# Side chain by side chain: a minibinder against a universal stress protein

The target is a universal stress protein from Amnibacterium.

Target sequence: MTDEQRTGPRRAVVVGILPDQPLWVVQVAADYARSFDADLVCVAADATRYAYQELPDGTLLTAPIDPDLAASGPMFSEERLAEVGSVIAPSGVPWRMRELVGVAADALMRVADEEDALMIVVGARPGGFRGALRQVFTGSVALRLAHRQYRPVVVVPTAPEETDAALLADLG

Starting binder sequence: SIREFLREHGLGLPGPDRPPTPDGLGVIIIVQPNPDDPDIYDVIVIKFNPKDPDEPPRISPPFKLRR

Folding the sequences together gives this model.
């Protein structure tokens, strides 16, 4: 009765990733997954593509909405996937990739519900803490998630900004 | 540690019926690895009332937590 680990599947930490962002967000999410004895589920939502066919085995065939603006081929190259794996490997956390098409917030919520996630981790655009704070209050993915579900939302800025020290002092 | 902090502030709590904090507030945590010390995270916590979008959010002073 008191052994909660015996009653269900492992919980998950869900992290939103994009192929063109630094992997700091994955490192932080892996640390959290290890800390809570959880799996890491990486969610890639490609809003530049759409599904045009689903094969009988569940495989989705996708194409770019605008071929001039979208990369051809898979969202993550084999090399990029290997880099993601290299970032996760030191944590020893079981992990998997889920690729979806469409809007990031919707994909993250759907996967978090399916995986019974403990938290949702997202990156922020460049700009450090100042940029992350600005994004939160201008209708970001994080704010939308935090209003539509109760899991903690963790935002990881992509890099410190030169003025982050001044911002941190001002907030203190 | 960051793990103890996240646990105490509602991270990893059971079920969708329970808010991440005891007071029913939504939580966004801004976390950045410290560039000068790999064992440290720089952290800001934002709490807001999901039932009242006009209420100003509460933003913590920034602080440091050990990984």
């Amino acid at each position: 009765m008191t052994d909660e680990q015996r009653t269900g599947p492992r919980r998950a930490v869900v992290v939103g990733i994009l192929p063109d962002q630094p992997l700091w967000v994955v490192q932080v999410a892996a640390d959290y997954a290890r800390s809570f004895d959880a799996d890491l589920v990486c969610v890639a939502a490609d809003a530049t593509r759409y599904a045009y066919q689903e094969l009988p085995d569940g495989t989705l065939l996708t194409a770019p909405i605008d071929p001039d603006l979208a990369a051809s081929g898979p969202m993550f190259s084999e090399e990029r996937l290997a880099e993601v794996g290299s970032v996760i490997a030191p944590s020893g956390v079981p992990w998997r990739m889920r690729e979806l098409v469409g809007v990031a917030a919707d994909a993250l919520m759907r996967v978090a519900d399916e995986e019974d996630a403990l938290m949702i981790v997202v990156g922020a655009r460049p700009g450090g803490f100042r940029g992350a704070l600005r994004q939160v209050f201008t209708g970001s993915v994080a704010l939308r998630l935090a209003h539509r579900q109760y899991r903690p939302v963790v935002v990881v800025p992509t890099a410190p900004e030169e003025t982050d020290a001044a911002l941190l002092a001002d907030l203190g | 540690s960051i793990r103890e902090f996240l646990r105490e502030h509602g991270l990893g709590l059971p079920g969708p019926d329970r808010p991440p904090t005891p007071d029913g507030l939504g939580v966004i945590i801004i976390v950045q690895p410290n560039p000068d010390d790999p064992d440290i995270y720089d952290v800001i916590v934002i709490k807001f009332n999901p039932k009242d979008p006009d209420e100003p959010p509460r933003i913590s002073p920034p602080f440091k937590l050990r990984r």

All structures and binding outcomes here are computed predictions, and none comes from a laboratory measurement.

## 1. L11F + R67W

Each variant is built from and compared with the baseline, the best design so far, which is initially the starting binder. Here two binder loop residues change: L11, which nestles against target F36, M119 and P152, and R67, which forms a salt bridge with target D31.

The variant is a poorer predicted binder and is set aside. It cannot be placed reliably on the target, so its contacts are unknown. Extra bulk at 11 or the missing charge at 67 could be responsible.

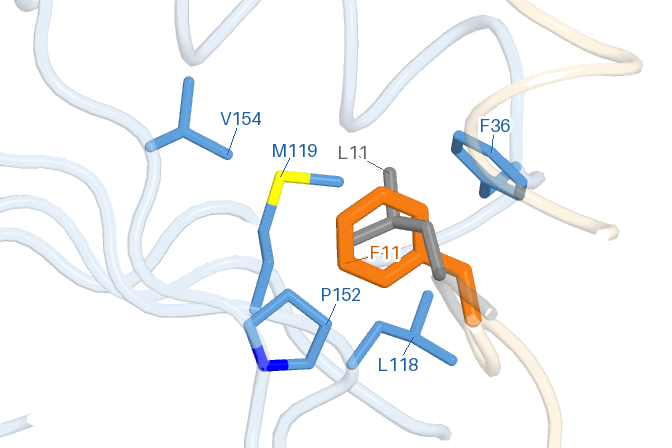
L11F near target F36, M119 and P152, with the old side chain in gray, the new one in orange and target residues in blue. The close-ups each come from a single predicted structure, whose polar contacts are dashed; the description keeps to bonds found in a majority of the models.

## 2. L13V

Binder L13, in a loop, only grazes target R11. Valine is shorter and branches closer to the backbone.

Predicted affinity is essentially unchanged, so leucine stays. V13 meets target L118, R151 and P152, while binder I2 loses touch with target Y32. The gains and the loss may cancel.

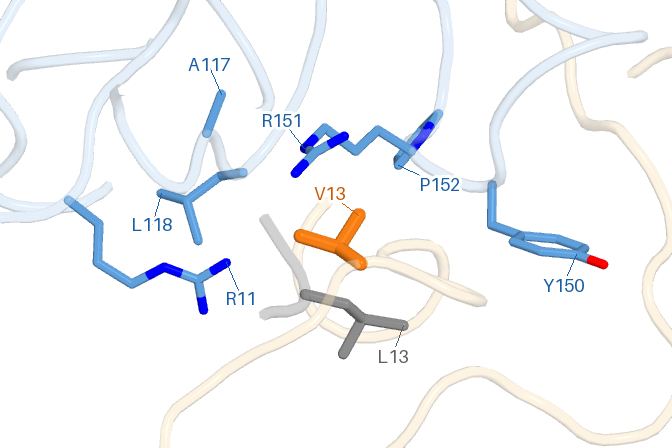
L13V beside target R11, L118, R151 and P152, with the old binder overlaid on the new pose.

## 3. P62V

The binder's loop proline P62 rests against target L168. Valine keeps the position nonpolar but removes the ring that restrains the backbone.

The modelled interface improves, and P62V joins the baseline. V62 lies against target F129. Elsewhere, binder L13 picks up target F36 and L118, and binder P14 reaches target Y150. The benefit may come from both the new aromatic neighbor and a wider settling of the binder.

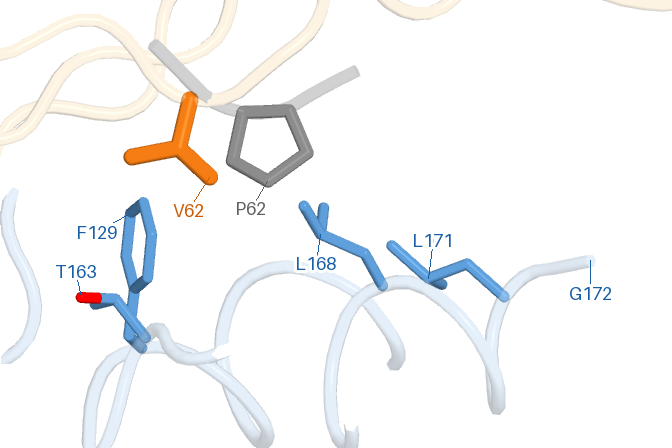
P62V among target F129, L168 and L171.

## 4. R67K

At the binder's C-terminus, R67 leans on target Q27 and pairs with the negative charge of target D31. Lysine offers the same positive charge on a shorter side chain.

Predicted affinity falls, and arginine is kept. K67 makes only glancing contact with D31. Charge alone seems insufficient: the salt bridge probably depends on arginine's reach and its broad, hydrogen-bonding guanidinium group.

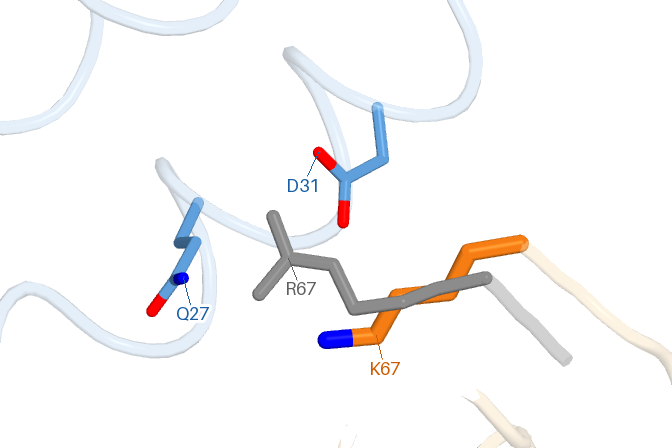
R67K next to target Q27 and D31.

## 5. V62W

Binder V62, in contact with target F129, becomes tryptophan, the largest aromatic residue.

This change is predicted to destabilize the complex severely, so valine remains. No dependable bound arrangement emerges. A plausible explanation is that a space suited to valine, and tolerant of proline, cannot hold an indole ring.

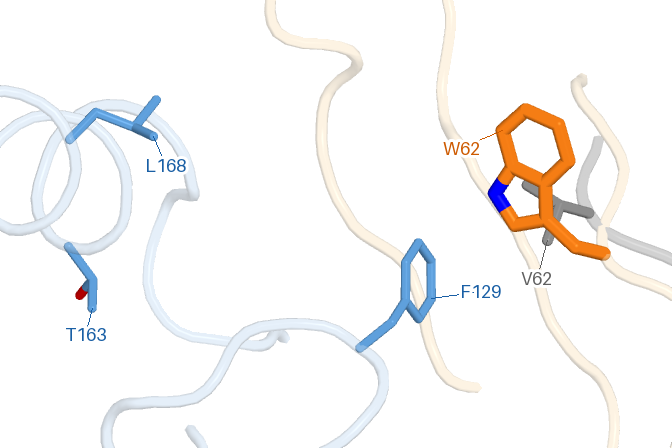
V62W with target F129, T163 and L168.

## 6. I30V

On the binder's first strand, I30 sits in a hydrophobic patch formed by target F129, A132, L133 and P157. Valine trims it by one carbon.

The modelled interface is about as good as before, and the baseline keeps isoleucine. V30 holds on to F129 and L133 while giving up A132 and P157, which suggests that the latter contacts contribute little here.

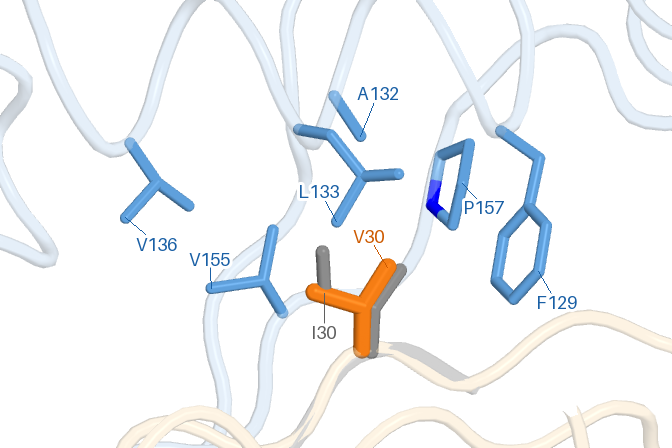
I30V facing target F129, A132, L133 and P157.

## 7. V27L

Binder V27, on the same strand, touches target P152 and hydrogen-bonds backbone to backbone with target V153. Leucine lengthens the side chain and moves its branch outward.

The result is a poorer predicted binder, which is dropped. L27 preserves both interactions, but a binder loop rearranges: L13 leaves target F36 and L118, L11 meets target F36 and P152, and G12 replaces P14 in bonding to target R11. The local contacts do not explain the decline, though the loop shift or valine's greater preference for strands might.

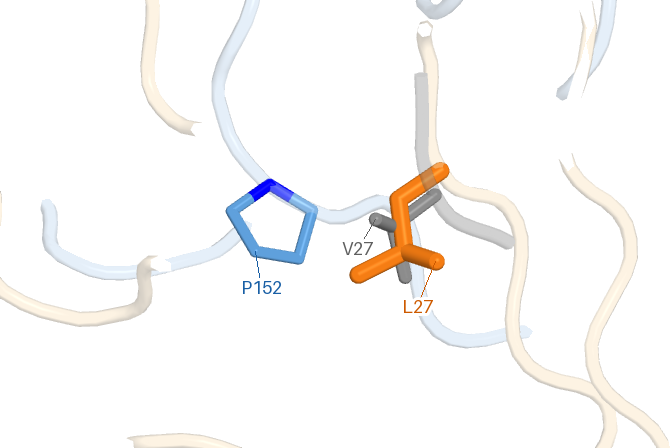
V27L alongside target P152.

## 8. I2L + P33V

I2, in the binder's helix, contacts target Y32. P33, on the binder's first strand, lies against target W24. Both replacements are nonpolar.

Predicted affinity holds roughly steady, and neither change is adopted. L2 keeps Y32 and adds target F36, while V33 still meets W24. Both sites appear to accept a similar side chain, although opposing effects could be hidden in the pair.

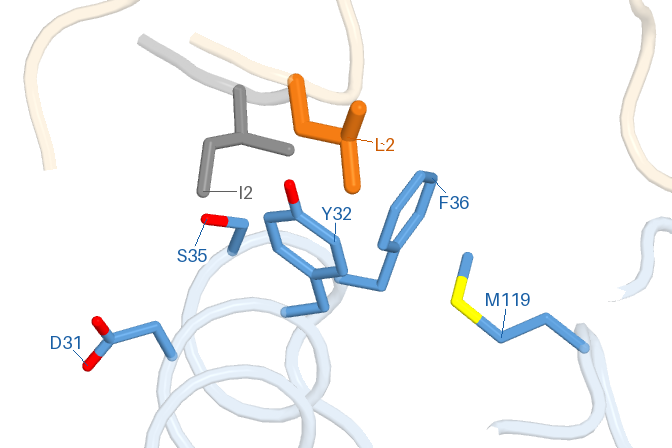
I2L near target Y32, S35 and F36.

## 9. V31E

The side chain of binder V31 sits among target V28, Y32 and V154, while its backbone pairs with target V155. Glutamate puts a negative charge at this strand position.

The modelled interface deteriorates, leaving the baseline as it is. E31 retains the backbone bond but none of valine's side-chain contacts, and binder Y41 loses both its contact with target V28 and its hydrogen bond to target D31. A carboxylate is probably costly in these hydrophobic surroundings, especially with the target's acidic D31 nearby.

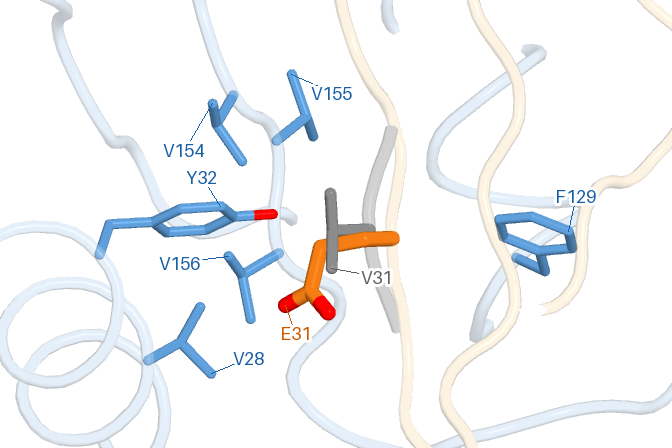
V31E among target V28, Y32, V154 and V155.

## 10. I29R

Binder I29 lies in the middle of the strand pairing, with backbone hydrogen bonds to target V153 and V155 and its side chain against target V154. Arginine is longer and positively charged.

Predicted affinity falls sharply, and the change is rejected. The prediction gives no trustworthy placement of the binder. Burying a large, charged group here would likely interfere with the pairing of the strands.

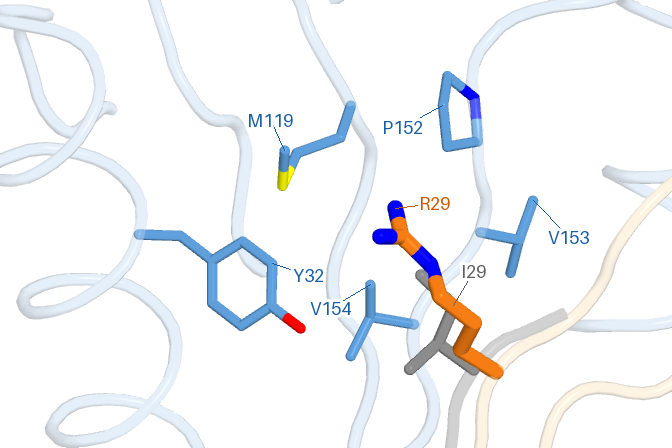
I29R beside target Y32, M119, V153 and V154.

## 11. I29D + P50Q

Binder I29, the neighbor of target V154, now becomes a short, acidic aspartate. Binder P50, a loop residue that just brushes target H147, becomes glutamine.

Together they are predicted to destabilize the complex, and neither is kept. D29 maintains the backbone bonds and the V154 contact, and Q50 hydrogen-bonds to the backbone of target A146. However, binder P20 and V27 lose target P152, and binder I28 loses target L143. The cost of stripping water from aspartate is a reasonable suspect, but the two changes cannot be separated.

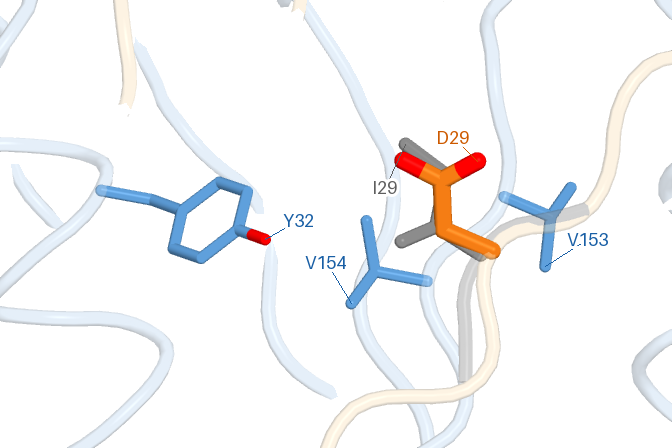
I29D with target Y32, V153 and V154.

## 12. R67Y

Tyrosine, aromatic and neutral, replaces binder R67, which contacts target Q27 and forms the salt bridge to target D31.

This is a much poorer predicted binder, so R67 stays. With no reliable model of the bound state, there are no new contacts to inspect. Taken with the lysine variant and the tryptophan-containing pair, the result suggests that this site favors both the charge and the shape of arginine.

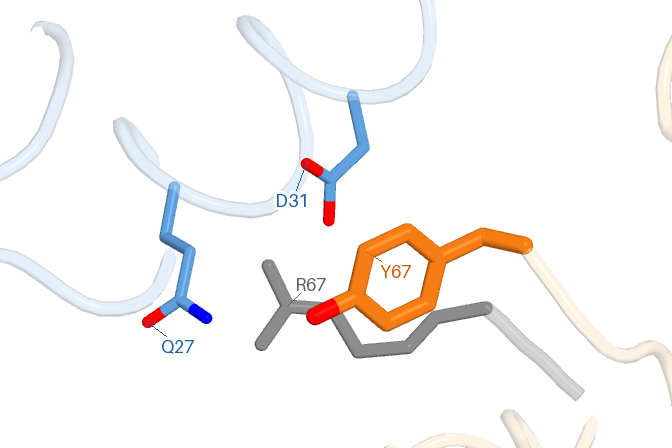
R67Y by target Q27 and D31.

## 13. F5M + L6Y

Two neighbors in the binder's helix change together. F5 has no consistent contact with the target, while L6 touches target F36 in the baseline.

Predicted affinity rises, and both changes are carried forward. Y6 engages target Y32 as well as F36, whereas M5 only skims Y32. Binder I2 also gains target D31, S35 and F36, though binder I28 loses target L143. The tyrosine ring may seat the helix better against the target's aromatic residues, but this variant alone cannot assign the credit.

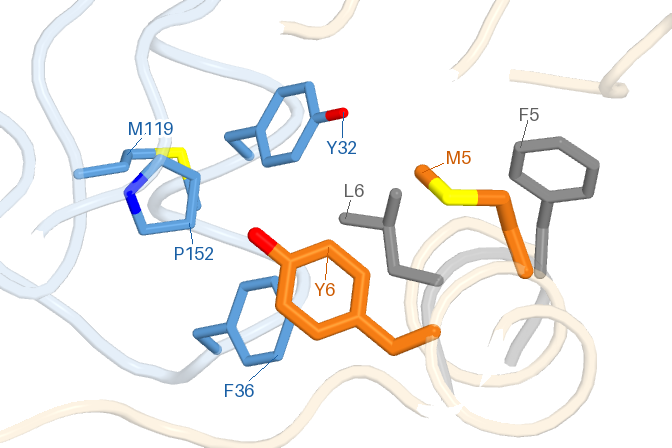
F5M + L6Y near target Y32, F36, M119 and P152.

## 14. V31M

In the new baseline, binder V31 touches target V28 and V154 and shares a backbone bond with target V155. Methionine is longer, flexible and uncharged.

The change is predicted to stabilize the complex and enters the baseline. M31 keeps V28 and the backbone bond, and trades V154 for Y32 on the target's helix. Binder Q32 loses target P160. Methionine's sulfur often sits well against aromatic rings, and the contrast with glutamate suggests that extra length helps here when it is nonpolar.

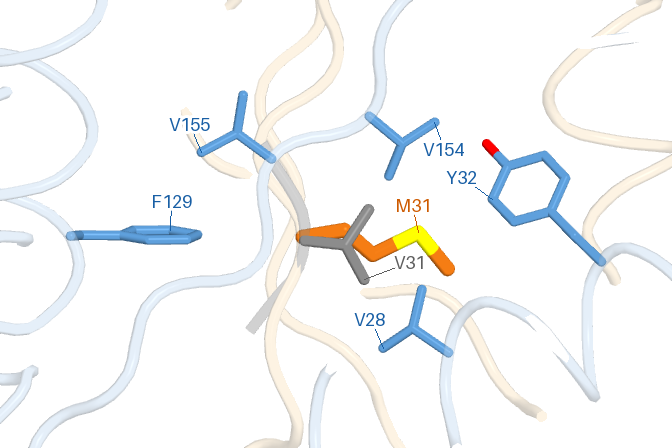
V31M among target V28, Y32, V154 and V155.

## 15. I29S + I30V

Two adjacent binder strand residues shrink. I29 rests on target V154, and I30 contacts target F129, A132, L133, V136 and P157.

The modelled interface deteriorates, so both isoleucines remain. S29 keeps its backbone bonds but loses V154, V30 retains only F129 and L133, and binder P16 parts from target Y150. Since I30V alone makes little difference on an earlier baseline, the small, polar serine is the likelier cause.

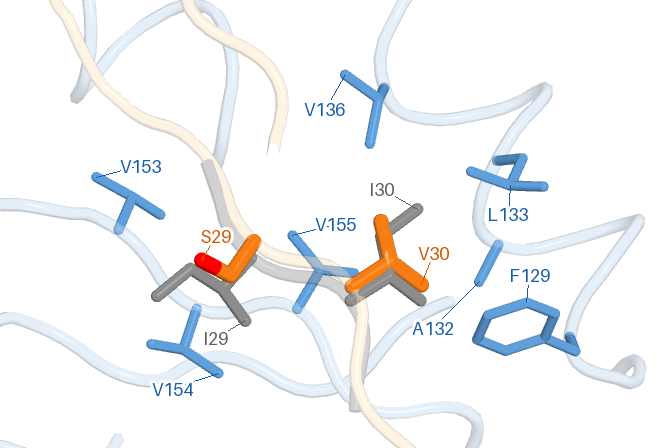
I29S + I30V facing target F129, L133, V153, V154 and V155.

## 16. I29P

Binder I29, whose backbone bonds to target V153 and V155, becomes proline, a nonpolar residue with its side chain joined to the backbone nitrogen.

Predicted affinity falls steeply, and the variant is discarded. P29 still touches target V154 and bonds to V155, but the bond to V153 is gone. Binder P14 also shifts from target R11 and Y150 toward F36 and L118. Proline has no amide hydrogen to donate and fits strands poorly, so damaged strand pairing is the probable reason.

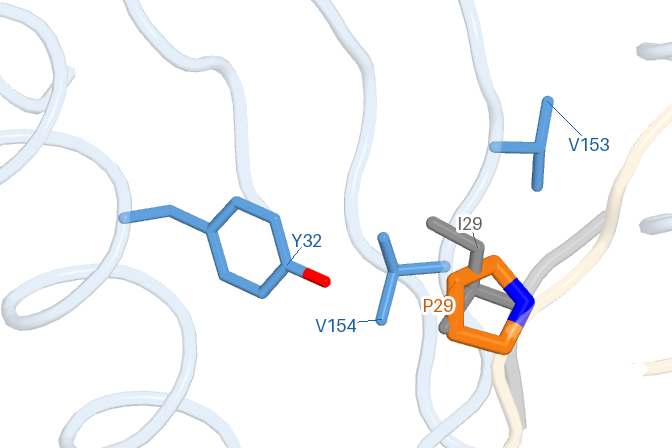
I29P next to target Y32, V153 and V154.

## 17. Y6L

Binder Y6 lies against target Y32 and F36. This change restores the starting leucine while leaving binder M5 and M31 in place.

The variant is a far poorer predicted binder, and tyrosine stays. L6 reaches only F36, and binder I2 loses its own contact with that residue. Because position 6 changes alone, the comparison shows that tyrosine matters in this baseline, probably because its ring spans both aromatic side chains of the target's helix.

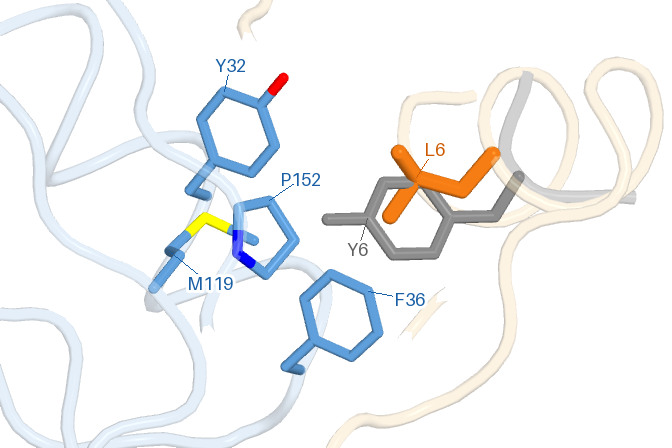
Y6L beside target Y32, F36, M119 and P152.

## The best design

The best of the series is variant 14, which carries F5M + L6Y + V31M + P62V. It is a far better predicted binder than the starting design, and its interface is modelled with confidence.

Final binder sequence: SIREMYREHGLGLPGPDRPPTPDGLGVIIIMQPNPDDPDIYDVIVIKFNPKDPDEPPRISPVFKLRR

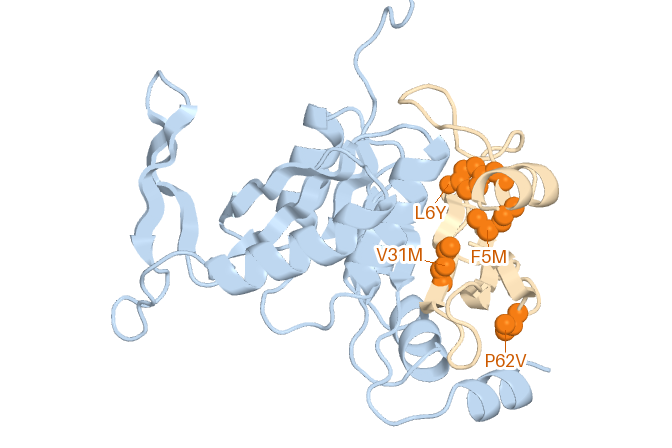
The whole final complex, with the target in pale blue, the binder in pale orange and the side chains that differ from the start as orange spheres.

## What this target wants from a binder

The predictions favor a binder strand that pairs with target V153 and V155 through the backbones of binder positions 27, 29 and 31. Valine is preferred to leucine at 27, isoleucine leads everything tried at 29, and methionine at 31 reaches target V28 and Y32. Between them, binder position 30 covers target F129 and L133 about equally well with isoleucine or valine.

Around that strand, the models favor tyrosine at binder position 6 against target Y32 and F36, and arginine at 67 for the salt bridge with target D31. At 62 they prefer a compact valine, which in the final model touches target F129, L168 and L171. The binder's second strand adds largely hydrophobic contacts, with I44, I46 and F48 meeting target F129, F137 and A146 respectively, although no variant tests them.

The changes to avoid, by these predictions, are charge at binder position 29 or an acid at 31, proline or probably a small polar residue at 29, tryptophan at 62, leucine in place of Y6, and even a conservative substitute for R67.